Designing a minibinder for a DUF3263 protein

The target is a DUF3263 domain-containing protein from Stackebrandtia.

Target sequence: MTVSPHTPEPLTTRQRDVLEFEARWYRNAGAKQQAIRDELGLTETRYYQVLAKLVDHPEAARAQPALVSRLRRARERRRAWRGTSDG

Starting binder: MSEELLEIAKKLLQIAGYIEKHIPDSPEIREIFEGIEVTLMSIENGGVPENFTEMFSDPLEIVKERSSEPPYKKLVELFEELEEIEKKMNQ

Folding the sequences together gives this model.
């Protein structure tokens, strides 16, 4: 079975779970970190690796446009704040 | 945010800016940028794993093969400084 070239690549279950988790809400970093481990079974590193790839995923942008826009702006801000190590 | 986390974030931004100015694009450089972004996202959400620099080990092995070239030598030195911050954080 092949996916039609006119059909965007669907989100995997893990990608969808991470995207929905990030779009929901948490009160503080400790609670979020605990919930990532307890609810998703992921390390923080793996969670953010998945999330980072979702920032450029077309289906993530369709499913959670406001979240993806905020994540892209945060990435742009970090790029703008890069220091010069050596001229 | 803790002083150590700020120091890590500052060093990561320094590394990213250095690469952008001095190092040609390559698969290992893209992997380094990805790891930097992941770590910065972790910091924004409260902290980093104790051994966070391990994600850079594979791309750095390739970078180190070119450390006779001054831009790559400097990049390796910047990562050594990052590793020193990690060690201090874990003390």
């Amino acid at each position: 079975m092949t996916v039609s070239p006119h059909t965007p690549e669907p989100l995997t279950t893990r990608q969808r779970d991470v995207l929905e988790f990030e779009a929901r809400w948490y009160r503080n970093a400790g609670a979020k970190q605990q919930a990532i481990r307890d609810e998703l079974g992921l390390t923080e590193t793996r969670y953010y690796q998945v999330l980072a790839k979702l920032v450029d995923h077309p289906e993530a942008a369709r499913a959670q446009p406001a979240l993806v826009s905020r994540l892209r702006r945060a990435r742009e801000r970090r790029r703008a704040w890069r220091g010069t190590s050596d001229g | 945010m803790s002083e150590e986390l700020l120091e890590i974030a500052k060093k990561l931004l320094q590394i990213a800016g250095y690469i952008e100015k001095h190092i040609p694009d390559s698969p290992e450089i893209r992997e380094i940028f990805e790891g930097i972004e992941v770590t910065l996202m972790s910091i924004e959400n409260g902290g980093v794993p104790e051994n966070f620099t391990e994600m850079f080990s594979d791309p750095l092995e390739i970078v180190k093969e070119r450390s006779s070239e001054p831009p790559y030598k400097k990049l390796v030195e910047l990562f050594e400084e990052l590793e020193e911050i990690e060690k201090k954080m874990n003390q």

All structures and changes in binding described here are computed predictions, and none has been measured.

What do Q14L and Y18K in the binder's first helix do together with E37D in its second? Predicted binding is about the same, so the starting design remains the incumbent, the best so far. Positions 14 and 18 make no steady target contact before or after. The shorter D37 keeps the salt bridge to target R78 but no longer packs on target R75, while binder M55 gains contact with target T45.

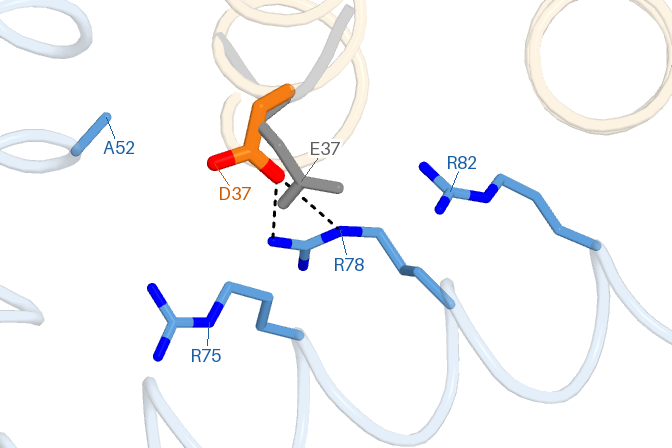
E37D is shown with target A52, R75, R78 and R82, the old side chain in gray, the new one in orange and target residues in blue. Here and below, any dashes link polar atoms that lie close in one sampled model; the text counts only contacts that most of the models share.

How does the design fare with K21S in helix 1 and N45Q in helix 2? Computed binding goes down. K21 has no lasting contact, whereas N45 hydrogen-bonds to target K32 and Y48 and rests against the tyrosine ring. Glutamine carries the same amide one carbon farther out, which may spoil that geometry, though the mutant cannot be placed reliably on the target.

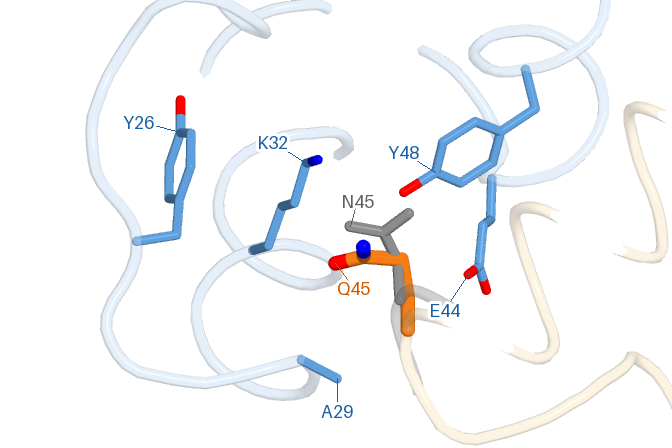
N45Q is shown with target Y26, A29, K32, E44 and Y48.

What happens with E20K in helix 1 and E34Y in helix 2? The calculation disfavors the pair. The incumbent's E20 and E34 form salt bridges with target R82 and K53, respectively. Both acids are removed, and a lysine at 20 could repel the arginine, but the modelled complex is too uncertain to show the new contacts.

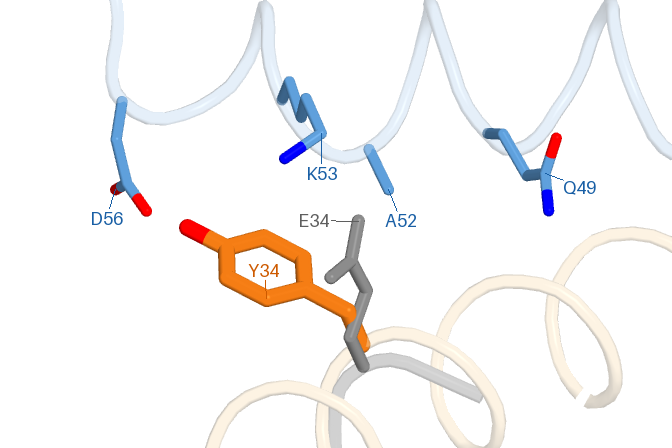
E34Y is shown with target Q49, A52, K53 and D56.

Next come E34F and S42A in helix 2, with M55L in helix 3. How do they compare? This design scores above the incumbent and replaces it. Position 34 trades its salt bridge for a ring lying against target Q49, A52 and K53. A42 packs on target Y48 as serine did, and L55 settles onto target T45 and Q49, where methionine only grazed T45. Binder E44 also adds packing on target R78. Broader nonpolar contact probably helps, although no single mutation can take the credit.

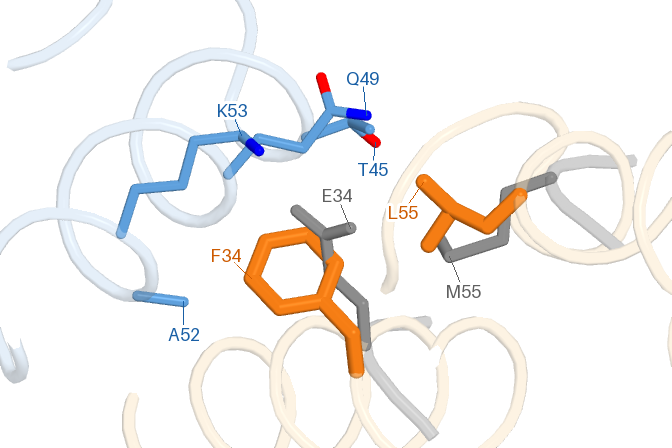
E34F and M55L are shown with target T45, Q49, A52 and K53.

What follows from S26T in a loop, combined with M41A and N45S in helix 2? Predicted binding is far weaker, and no dependable binding arrangement emerges. S26 makes no steady contact. M41, however, packs against the hydrophobic patch of target Y48, L51 and A52, and N45 hydrogen-bonds to target K32, Y48 and the Q33 backbone. Shortening both plausibly hollows out the interface.

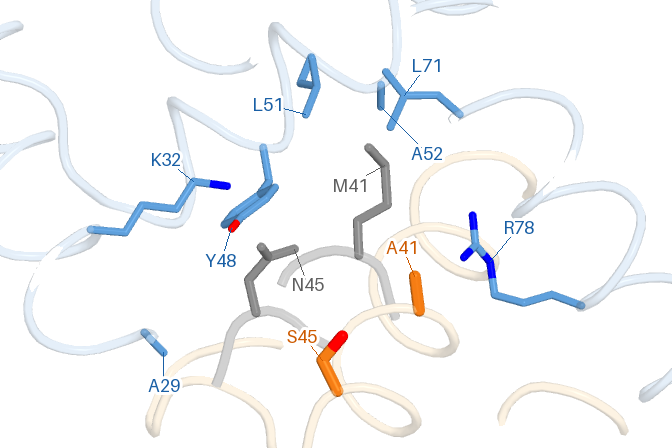
M41A and N45S are shown with target A29, K32, Y48, L51, A52, L71 and R78.

Where do F33L and T39V, both in helix 2, leave the design? Computed binding goes up, giving a new incumbent. F33 packs on target R82, which leucine only brushes, and position 39 stays clear of the target with either residue. Binder P49 gains contact with target E44, but these changes do not readily explain the improvement.

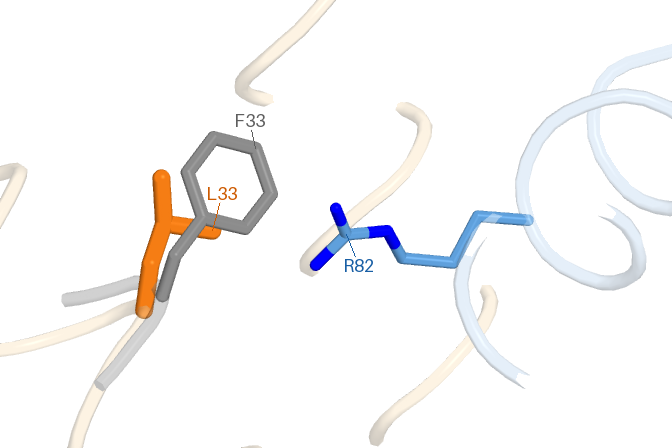
F33L is shown with target R82.

What is the effect of F34E and V38T in helix 2? They are predicted to weaken binding. Glutamate restores the salt bridge to target K53 at the expense of the ring's packing on A52 and K53. T38 touches target Y48 and Q49 as valine did, but replaces a methyl with a hydroxyl. Binder L13 and E37 pick up contacts with target R78 and R75, respectively, yet the result suggests that the surface facing positions 34 and 38 prefers nonpolar partners.

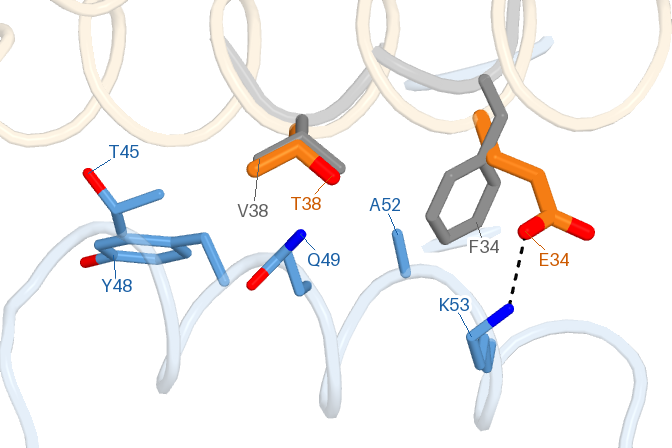
V38T and F34E are shown with target T45, Y48, Q49, A52 and K53.

How about E20Q in helix 1 with F34I in helix 2? The pair scores far below the incumbent. Neutral Q20 gives up the salt bridge and scarcely reaches target R82. I34 holds no steady contact where phenylalanine covered target A52 and K53, and binder P49 leaves target E44. Hydrophobicity alone seems insufficient at 34 without the ring's reach, though the lost charge at 20 may matter as much.

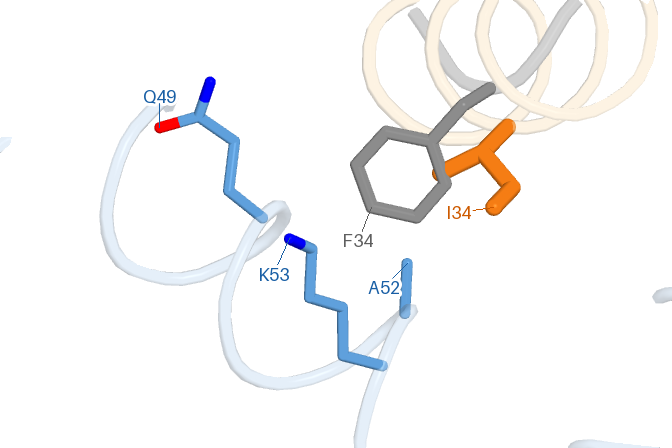
F34I is shown with target Q49, A52 and K53.

What comes of N45E in helix 2 and G47D in the loop after it? Computed binding goes down sharply. E45 exchanges a hydrogen bond to target K32 for salt bridges with K32 and R70, and still packs on Y48. D47 hydrogen-bonds to and packs on target Q33, which glycine hardly touches. However, E45 also lies close to target E22. Repulsion there, and the cost of stripping water from new charges, may outweigh the added bonds.

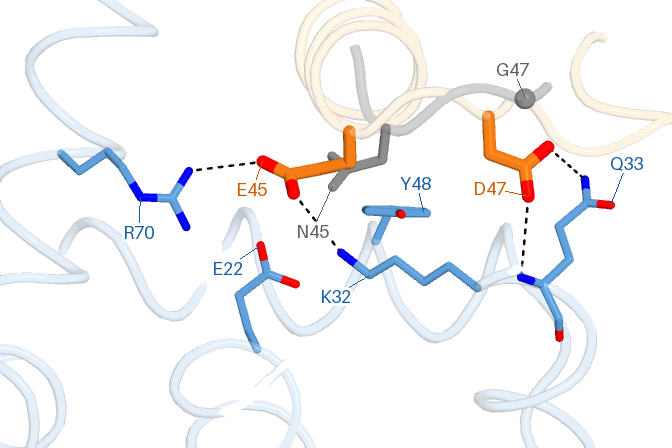
N45E and G47D are shown with target E22, K32, Q33, Y48 and R70.

How does the calculation treat A16Y in helix 1 and L40Y in helix 2? It strongly disfavors them. Each tyrosine keeps its predecessor's partner, target R82 for position 16 and target R78 for position 40, and binder E37 gains packing on target R75. But the salt bridge from binder E20 to R82 disappears, suggesting that the added bulk crowds the arginine out of position.

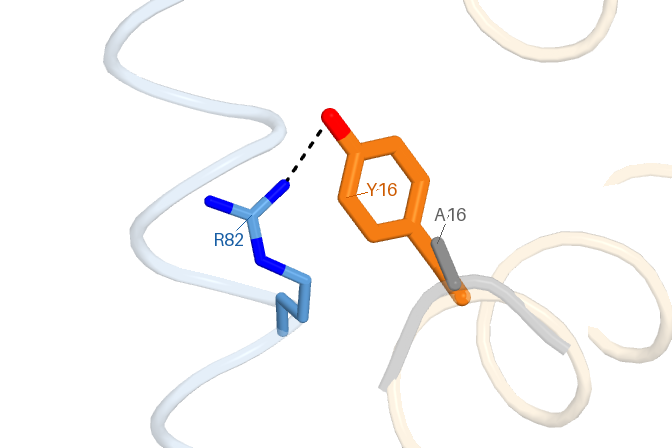
A16Y is shown with target R82.

What results from L33A and L40A in helix 2, plus L55V in helix 3? Predicted binding is weaker. A33 loses leucine's light touch on target R82, while A40 still meets target R78. V55 leaves target T45 and only skims Q49, both of which leucine packs against. Binder P49 also loses target E44, though binder E37 gains target R75. The smaller side chains probably leave the interface less well filled.

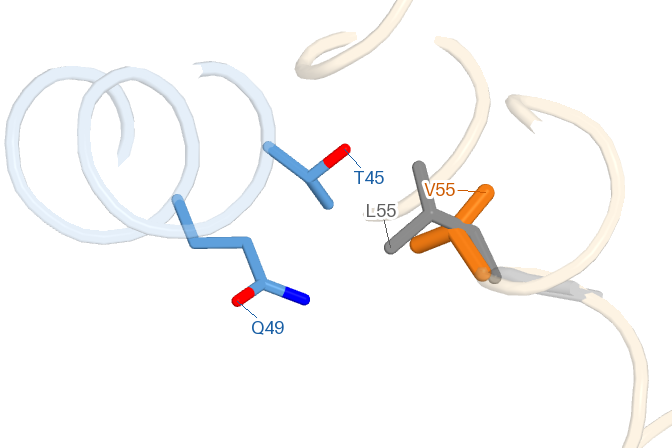
L55V is shown with target T45 and Q49.

What do V38W and N45L in helix 2 bring? They are predicted to weaken binding greatly. In the incumbent, V38 fits against target Y48 and Q49, and N45 packs on Y48 while hydrogen-bonding to target K32. Tryptophan may be too large for the valine's space, and a leucine side chain cannot hydrogen-bond. Both explanations are tentative, since the mutant finds no trustworthy position on the target.

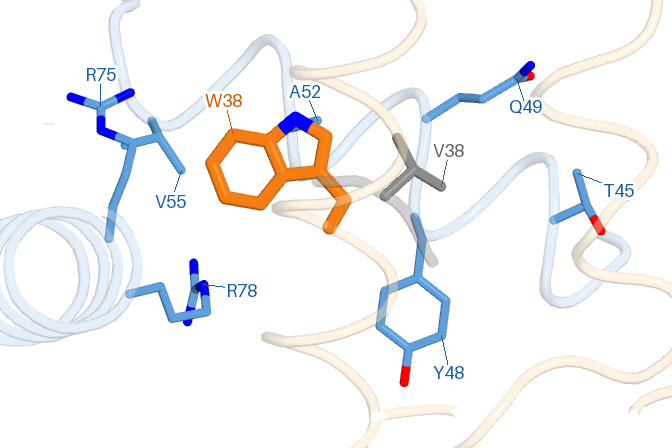
V38W is shown with target T45, Y48, Q49, A52, V55, R75 and R78.

How do E20D in helix 1 and G35S in helix 2 fare? The calculation favors them, and both are carried forward. D20 keeps the salt bridge to target R82, and position 35 has no steady contact as either glycine or serine. The contacts thus leave the gain unexplained, although a shorter acid has less flexibility to lose on binding, and replacing glycine can steady a helix.

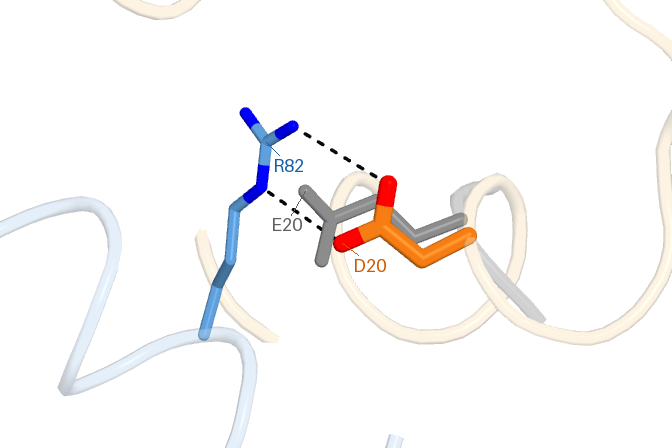
E20D is shown with target R82.

What happens when L13A in helix 1 accompanies E37D in helix 2? Computed binding goes down steeply. L13 packs on target W81 and R82, whereas alanine loses the tryptophan and merely grazes R82 and S85. D37 again keeps target R78 and gives up R75, and binder F34 slips off target Q49. Because E37D was tolerated in the first step, the missing leucine is the likelier cause, though the surrounding design has changed since then.

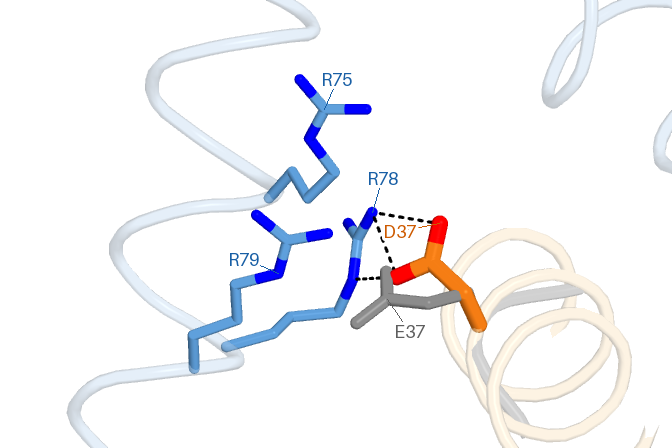
E37D is shown with target R75, R78 and R79.

What is the result of G47S in the loop after helix 2, with D58E in helix 3? The pair is predicted to strengthen binding and joins the incumbent. Glycine makes only a glancing contact with target Q33, while serine's hydroxyl can serve as a donor, and S47 hydrogen-bonds to target E44. Neither acid at 58 holds a target contact. The new bond is a plausible reason, but the mutations are not tested separately.

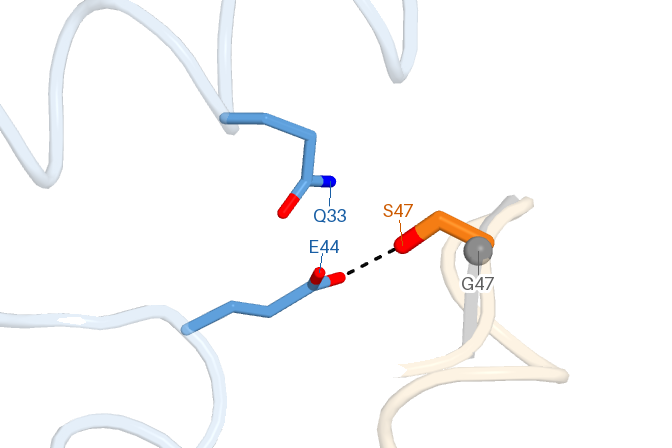
G47S is shown with target Q33 and E44.

How does the design respond to L33D in helix 2 and P49R in the following loop? It scores below the incumbent. D33 turns a faint contact with target R82 into a salt bridge, and binder A16 gains a backbone hydrogen bond with that arginine. R49, however, barely reaches target E44 and T45, whereas proline packs on T45. Losing proline's packing and rigidity, or leucine's nonpolar bulk, may cost more than the new bonds return.

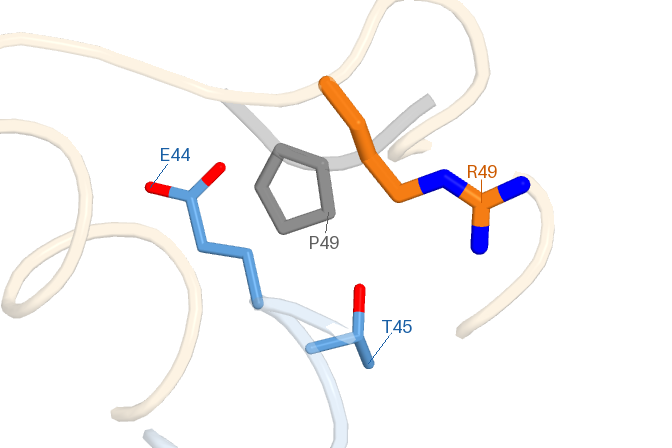
P49R is shown with target E44 and T45.

The best design overall comes from step 15 and carries E20D, F33L, E34F, G35S, T39V, S42A, G47S, M55L and D58E. Its predicted binding is far stronger than the starting design's, and its interface is modelled with confidence.

Final binder: MSEELLEIAKKLLQIAGYIDKHIPDSPEIREILFSIEVVLMAIENGSVPENFTELFSEPLEIVKERSSEPPYKKLVELFEELEEIEKKMNQ

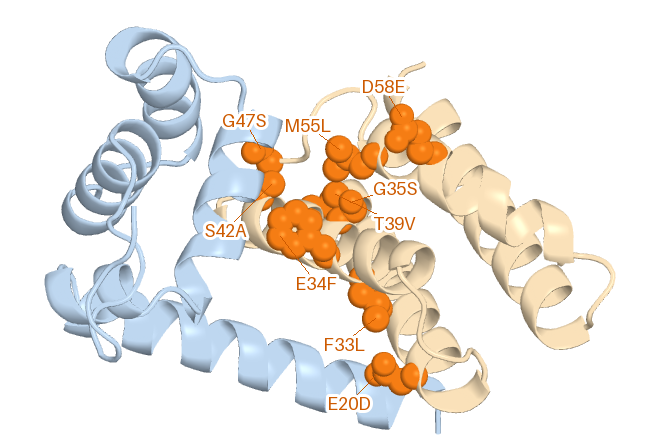
The whole final complex is shown with the target in pale blue, the binder in pale orange and side chains that differ from the start as orange spheres.

What, then, does this target want from a binder? The predictions favor well-fitted nonpolar side chains around target Y48, Q49 and A52: phenylalanine at binder position 34, valine at 38, methionine at 41 and alanine at 42. Binder P49 and L55 cover target T45, L13 meets target W81, and A16 and L40 lie against target R82 and R78.

The favored designs also pair those arginines with acids, binder D20 with R82, and binder E37 and E44 with R78. Small neutral polar residues complete the interface, with binder N45 hydrogen-bonding to target K32 and binder S47 to target E44. Every design that replaces N45 is disfavored.

Since mutations always come in groups, the cautions for single positions are inferences. The predictions argue against removing the negative charge at binder position 20, putting an acid at 45 near target E22, placing large rings at 16, 38 or 40, and trimming L13, M41 or L55. Extra salt bridges are not enough to raise computed binding when they come with lost packing or a nearby like charge.